The starting design is a nanobody (VHH) directed at a DRBM domain-containing protein from Trametes cubensis, whose sequence here may represent a single domain. All structures and binding effects described below are inferred by computation, not observed in experiments.

Target: MWGYLPQLNQWGGTALNWETERVGGKDHIPIFKAIPVYHGERLEVFAAQGESKKAAKENAAALMAQSGHC

Starting design: QVQLQESGGGLVQAGGSLRLSCTASGRDFRIVASGWFRQAPGKEREFVATVNWRGGITDYADSVKGRFTISRDNAKNTVYLQMNSLKPEDTAVYYCAATTLDLGGDGRLKQYWGQGTQVTVSS

Folding the sequences together gives this model.
Amino acid sequence: MWGYLPQLNQWGGTALNWETERVGGKDHIPIFKAIPVYHGERLEVFAAQGESKKAAKENAAALMAQSGHC
Amino acid sequence: QVQLQESGGGLVQAGGSLRLSCTASGRDFRIVASGWFRQAPGKEREFVATVNWRGGITDYADSVKGRFTISRDNAKNTVYLQMNSLKPEDTAVYYCAATTLDLGGDGRLKQYWGQGTQVTVSS
Repeated sequence: MWGYLPQLNQWGGTALNWETERVGGKDHIPIFKAIPVYHGERLEVFAAQGESKKAAKENAAALMAQSGHC
Repeated sequence: QVQLQESGGGLVQAGGSLRLSCTASGRDFRIVASGWFRQAPGKEREFVATVNWRGGITDYADSVKGRFTISRDNAKNTVYLQMNSLKPEDTAVYYCAATTLDLGGDGRLKQYWGQGTQVTVSS
């Protein structure tokens, strides 16, 4: 079983949102960034990148979950 | 409230080293993760390194891997950035960030920023 995104979404409910954007990569290898936003607070320490918006969010969710608080 | 104070910046020649420190102070908080970010003139602030406090797991921007090391001292509420093999493109204001658990209030995660410390690498 992998991926912490469902766990964090359940924990945060409507208070947890995500900012995603493409931040680089070549035409066929994009790079996306995801930043968790909790109660309106951008938690940039937990930002992460990935080859899709979903992958970036999953990586950021893993960082948040590994903090031991979510 | 939590205050973050960076120190250790300065002027250094290319190839040199610097060690940055960032100490958190305040009451009723616990650090859950810390990071370093940097902003060069005319550029957006960019990620440099992060460490989670519980397991010590680290992550680095590709541009600094192998040259920079993040570490923390739990007893001192301090995070460090050891910067080796510095290049002129590392010139920036370096900001410490920390995500904390608010032990005295609503129990929410909050993120704080330091005021920044200048690092200048001359060629």

Residues are numbered sequentially along each chain, not by an antibody scheme. The nanobody sits against a short target helix carrying E44, V45 and F46, and against the loops nearby. Its framework residues F37 and W113 rest on the target's E44, with which framework R45 forms a salt bridge, though R45 also lies near the like-charged target R42. Binder A33 in CDR1 and T99 in CDR3 meet target F46, while R54 in CDR2 touches target G68. Further along CDR3, R108 hydrogen-bonds to target H39, and Q111 to the target backbone at E41, E44 and V45.

## Candidate 1: A33H

The CDR1 mutation A33H reduces predicted binding. The binder's alanine lies against target F46, whereas the histidine variant cannot be placed with confidence. A ring needs more room than a methyl group and may not find it in this setting, but there are no reliable contacts to confirm that.

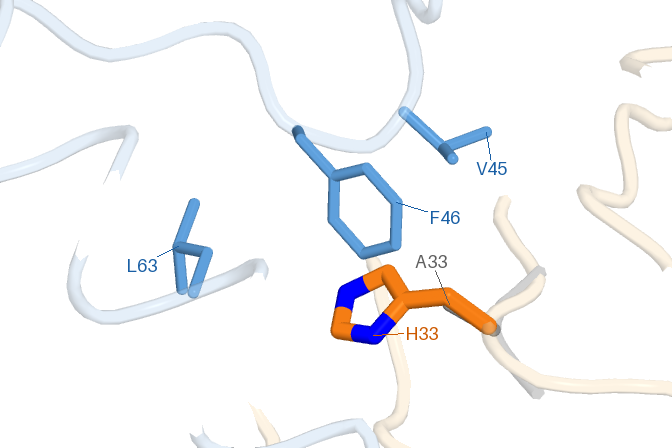
A33H near target V45, F46 and L63, with the old side chain gray, the new one orange and target residues blue. Here and below, any dashes link polar atoms that lie close in one sampled model; a bond that most other predictions lack is treated as absent in the text.

## Candidate 2: T50N

With T50N in CDR2, predicted binding is essentially unchanged. Threonine only grazes target V45, while asparagine hydrogen-bonds to its backbone, and binder R54 and I57 gain contacts with target S67 and Q66. A new hydrogen bond need not be a net gain, since the groups involved must give up bonds to water. The starting design is retained.

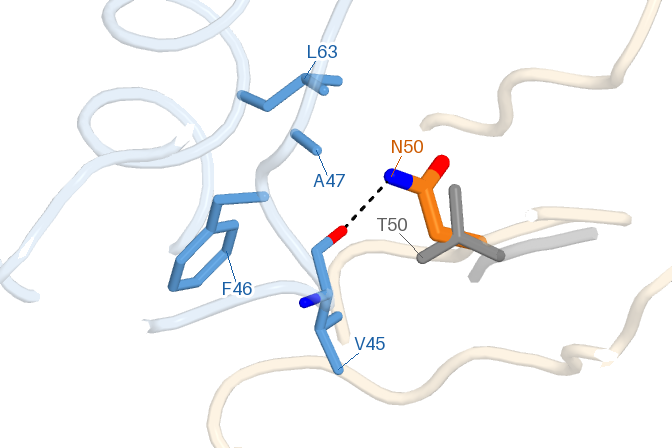
T50N beside target V45, F46, A47 and L63.

## Candidate 3: V32I, A33V and R108L

Combining V32I and A33V in CDR1 with R108L in CDR3 weakens the modelled interaction. No dependable pose emerges. The CDR1 mutations add bulk near target F46, and leucine cannot make arginine's side-chain hydrogen bond to target H39, but their effects cannot be separated.

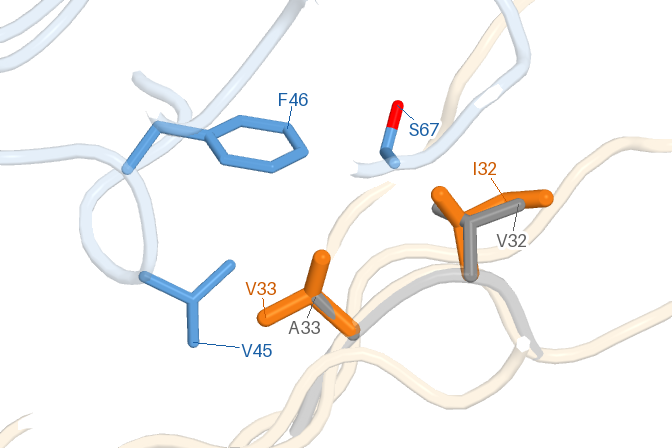
A33V and V32I with target V45, F46 and S67.

## Candidate 4: N52L and A97H

Pairing N52L in CDR2 with A97H in CDR3 reduces predicted binding. Originally, binder N52 brushes target Q66 and S67, and A97 brushes target V45. The variant's placement is uncertain, so the contacts do not reveal which mutation is responsible.

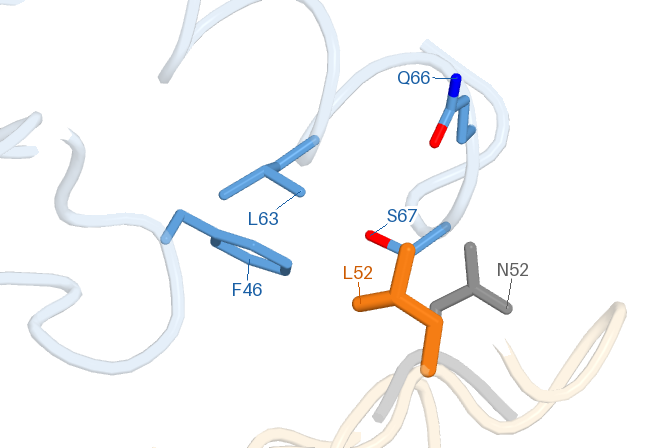
N52L near target F46, L63, Q66 and S67.

## Candidate 5: A97M and Q111K

The CDR3 mutations A97M and Q111K make the modelled interaction weaker. Again there is no reliable pose. Methionine adds bulk near target V45, and lysine replaces a glutamine that hydrogen-bonds to the backbone of target E44 and V45. The acidic target residues nearby evidently do not guarantee a benefit from added positive charge.

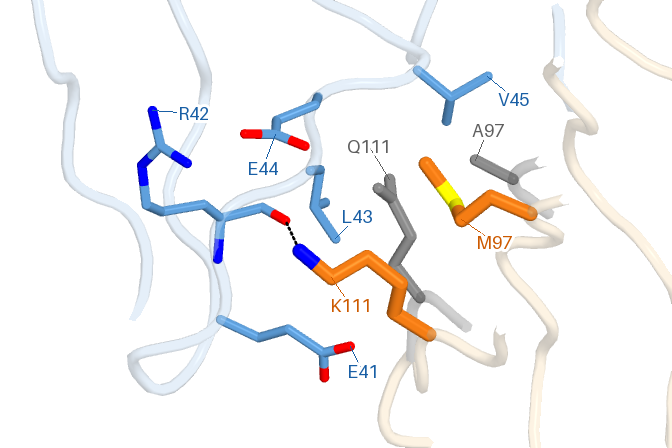
Q111K and A97M beside target E41, R42, L43, E44 and V45.

## Candidate 6: T99V

T99V in CDR3 improves predicted binding. Threonine packs against target F46 alone, while valine also reaches L43 and V45. The two side chains have almost the same shape, so the gain probably comes from exchanging a hydroxyl for a methyl group on a hydrophobic patch. This becomes the best design so far.

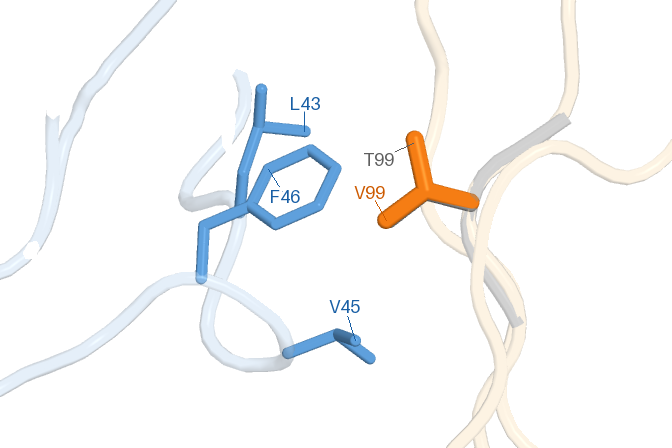
T99V against target L43, V45 and F46.

## Candidate 7: A33H

When A33H is added to the V99 design, predicted binding is reduced. Histidine contacts target V45 as well as the F46 that alanine touches, but forms no hydrogen bond to the target. Covering a polar ring without giving it a partner may cost more than the extra packing returns.

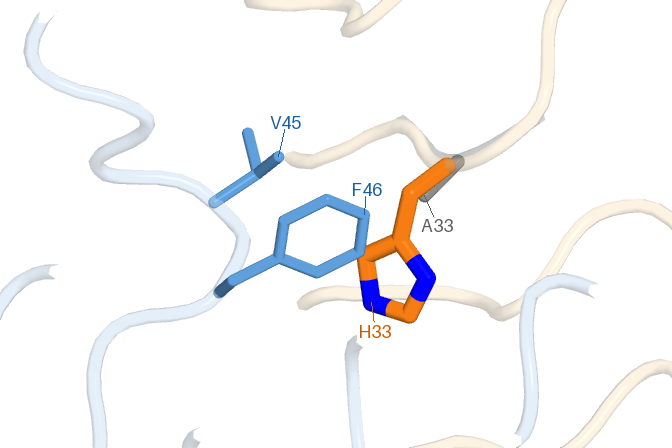
A33H next to target V45 and F46.

## Candidate 8: N52L

With N52L as the only new mutation, the modelled interaction gets stronger. In the V99 design, asparagine hydrogen-bonds to the backbone of target Q66. Leucine gives up that bond and packs against Q66 and S67, suggesting that nonpolar coverage of this helix is worth more. Candidate 4's decline may therefore reflect A97H or the absence of V99. L52 is carried forward.

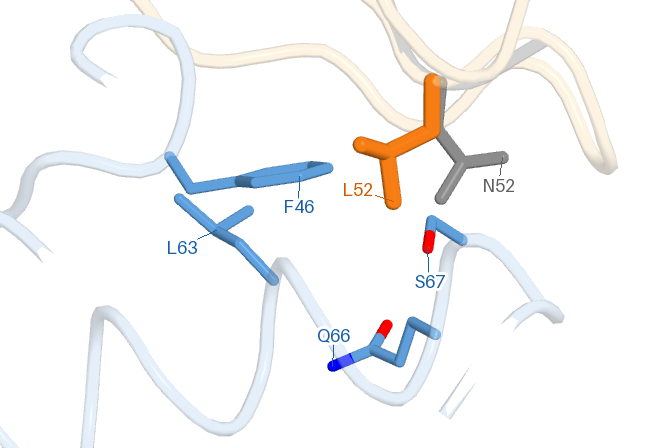
N52L among target F46, L63, Q66 and S67.

## Candidate 9: K110R

K110R in CDR3 leaves predicted binding about the same. Both side chains are positive and make only glancing contact with target E41 and L43, so the interface changes little. The best design so far keeps its lysine.

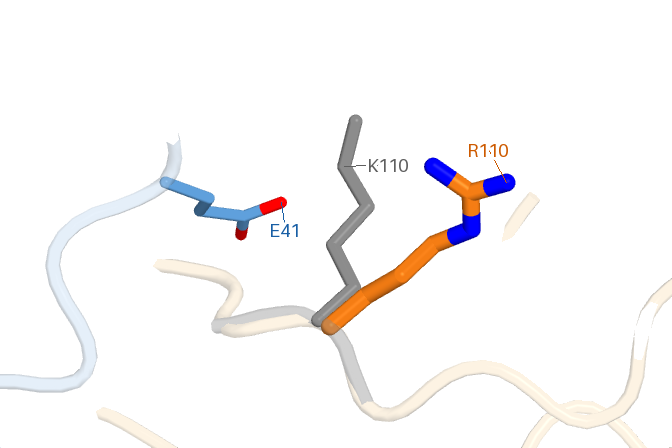
K110R near target E41.

## Candidate 10: I31V and A33H

Together, the CDR1 mutations I31V and A33H improve predicted binding. Binder position 31 has no persistent target contact before or after. Where alanine touches only target F46, histidine now packs against V45, F46 and L63 and hydrogen-bonds to the V45 backbone. Binder T50 also settles against V45, while V32 loses target S67.

The ring thus has the partner it lacks in candidate 7. Either V31 or the previously added L52 might help position it, so histidine alone cannot take the credit. Both mutations enter the best design so far.

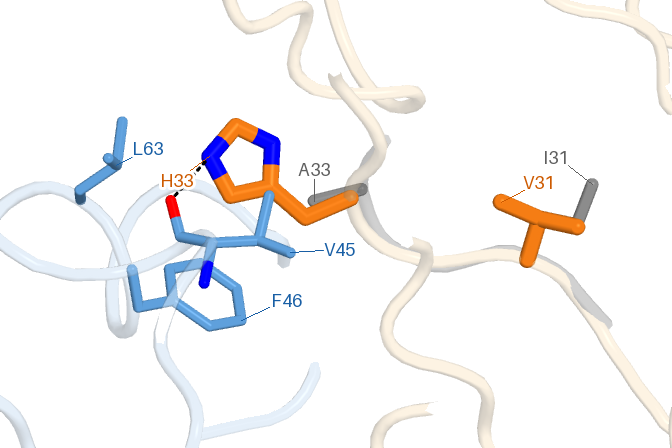
A33H and I31V with target V45, F46 and L63.

## Candidate 11: H33A and G107E

The modelled interaction weakens when H33A is combined with G107E in CDR3. Alanine retains only target F46, losing the backbone hydrogen bond and the packing on V45 and L63, and binder T50 loses its packing on V45. The new glutamate merely skims target H69. These losses fit a useful role for H33, although replacing a flexible glycine could also contribute.

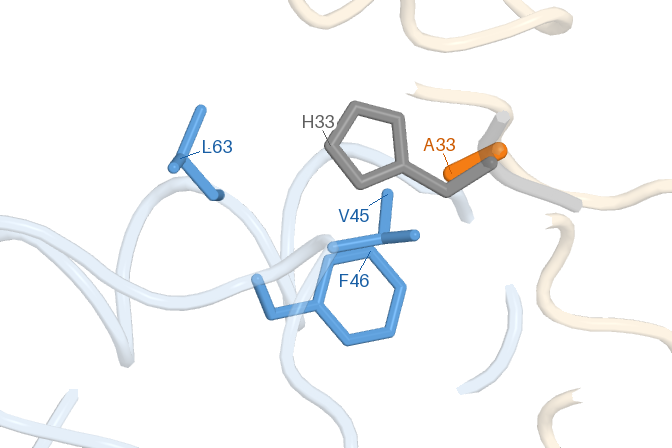
H33A beside target V45, F46 and L63.

## Candidate 12: T50N

On the best design so far, T50N greatly reduces predicted binding. Asparagine trades threonine's packing on target V45 for a hydrogen bond to its backbone. Meanwhile, binder H33 loses target L63 and binder L52 loses target F46. The mutation seems to disturb neighbors that are absent in candidate 2.

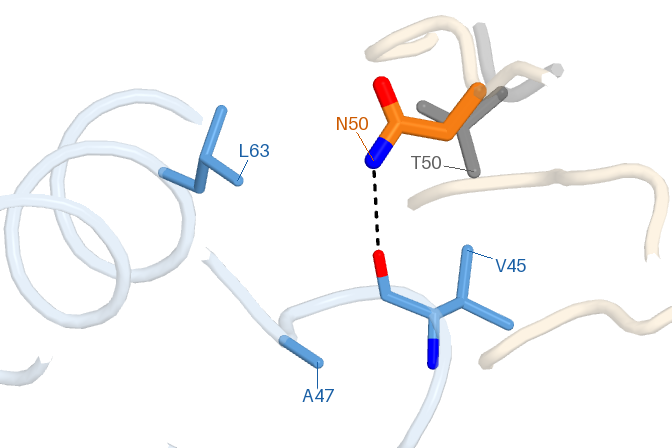
T50N near target V45, A47 and L63.

## Candidate 13: L52D and A98M

L52D in CDR2 with A98M in CDR3 makes the modelled interaction much weaker. Leucine packs against target F46, L63, Q66 and S67, whereas aspartate only grazes the last two. Methionine loses alanine's faint contact with target V45. Binder H33 and R54 also shed contacts, although V32 regains target S67. A charge facing this largely nonpolar surface is a plausible cause, but A98M may share the blame.

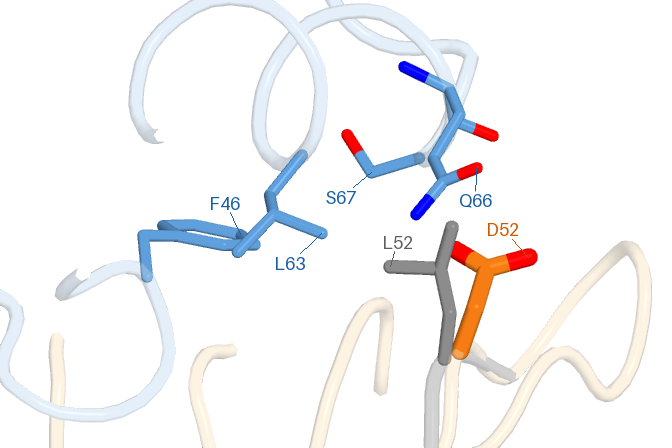
L52D facing target F46, L63, Q66 and S67.

## Candidate 14: T50N, T100I and Q111H

Predicted binding improves when T50N joins the CDR3 mutations T100I and Q111H. Binder N50 again exchanges packing on target V45 for a backbone hydrogen bond, but H33 and L52 now keep their contacts. H111 preserves glutamine's packing and its bonds to the backbone of target E44 and V45, and adds packing and a backbone hydrogen bond at E41. Binder position 100 makes no steady contact either way, and L109 loses target L43.

Comparison with candidate 12 shows that one or both CDR3 mutations make the difference, with H111 offering the more visible explanation. All three are carried forward.

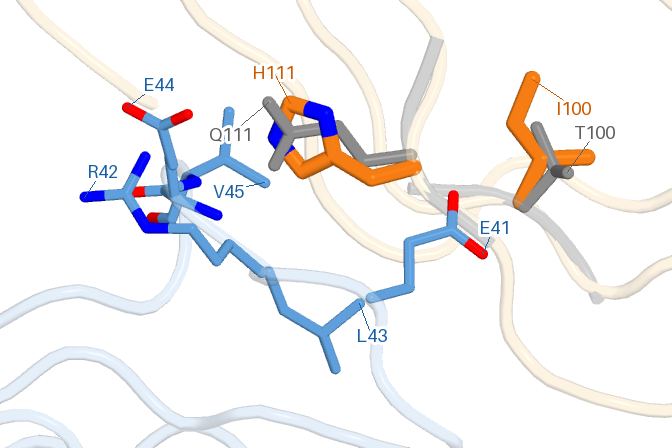
Q111H and T100I with target E41, R42, L43, E44 and V45.

## Candidate 15: L52V

L52V in CDR2 sharply reduces predicted binding. Of leucine's contacts with target F46, L63, Q66 and S67, valine keeps only Q66, and binder V32 trades target F46 for S67. Both side chains are hydrophobic, so leucine's longer reach appears to matter.

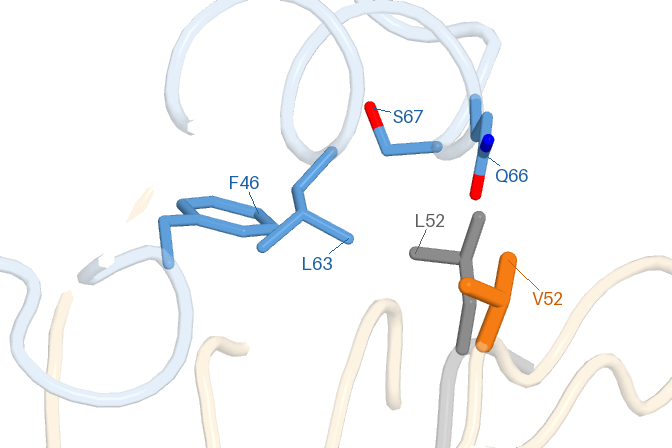
L52V opposite target F46, L63, Q66 and S67.

## Candidate 16: G35E, L101F and R108N

With G35E in CDR1 and L101F and R108N in CDR3, the modelled interaction becomes far weaker. The variant cannot be reliably positioned. It puts a charge near target V45, enlarges a side chain that skims target H69, and shortens the one bonded to target H39. Any of these could contribute.

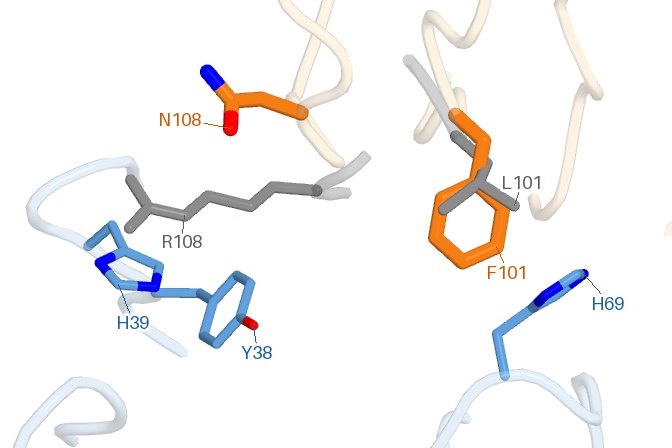
L101F and R108N near target Y38, H39 and H69, with the variant laid onto the earlier design's pose.

## Candidate 17: G35Q

G35Q alone reduces predicted binding by a large margin. The binder's glycine lies just within reach of target V45, and the glutamine variant has no trustworthy pose. As glutamine is neutral, bulk or the loss of glycine's backbone freedom is a likely cause, and could also explain candidate 16.

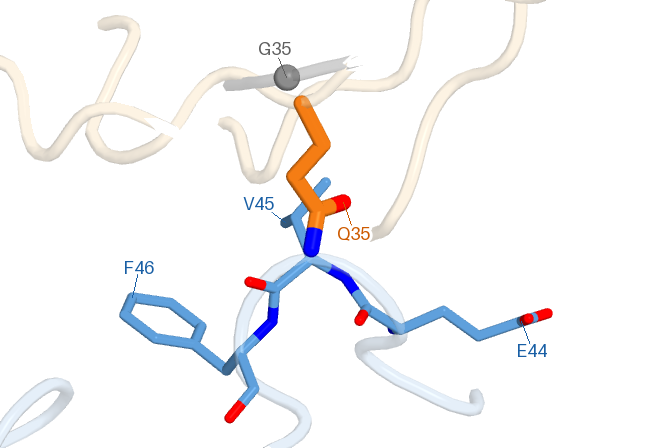
G35Q near target E44, V45 and F46, with the variant laid onto the earlier design's pose.

## Candidate 18: V99S and R108Q

The CDR3 pair V99S and R108Q leaves the modelled interaction much weaker. Its binding geometry is uncertain. Serine is small and polar where valine packs against target L43 and F46, and glutamine replaces the arginine bonded to target H39. The first change fits candidate 6's lesson about hydroxyl groups, though neither is isolated here.

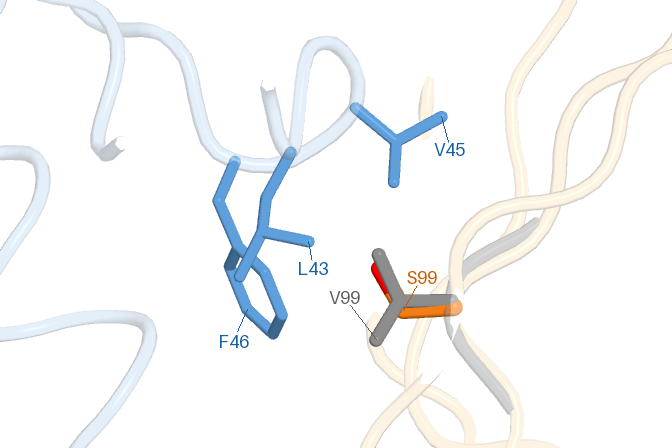
V99S beside target L43, V45 and F46, with the variant laid onto the earlier design's pose.

## What the target favors

The best design overall is candidate 14, which carries I31V, A33H, T50N, N52L, T99V, T100I and Q111H. Its interface is modelled with confidence, and its predicted binding is far stronger than that of the starting design.

Final design: QVQLQESGGGLVQAGGSLRLSCTASGRDFRVVHSGWFRQAPGKEREFVANVLWRGGITDYADSVKGRFTISRDNAKNTVYLQMNSLKPEDTAVYYCAAVILDLGGDGRLKHYWGQGTQVTVSS

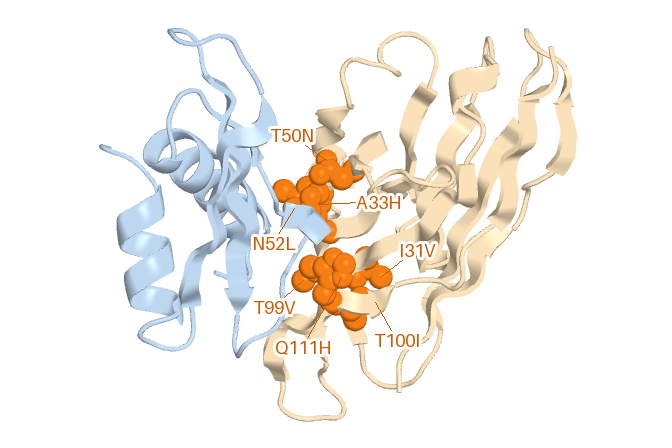
The final complex, with the target pale blue, the binder pale orange and side chains that differ from the start as orange spheres.

The predictions favor well-fitted nonpolar side chains over the target's L43, V45, F46 and L63. The clearest cases are valine at binder position 99 and leucine at 52, which also reaches target Q66 and S67. Binder F37 and W113 pack against target E44 throughout the start and finish of this comparison.

Polar side chains are favored where they can meet the target backbone, as binder H33 and N50 do at V45, and H111 does at E41, E44 and V45. H33 and N50 depend on the surrounding sequence, and neither improves predicted binding when added alone. Binder R108 is worth keeping for its bond to target H39, although it is only ever replaced alongside other mutations.

The predictions argue against replacing the binder's G35 with a long side chain, shortening L52, or putting a hydroxyl at 99. More tentatively, they also disfavor a charge at 52 and added bulk at 97 or 98.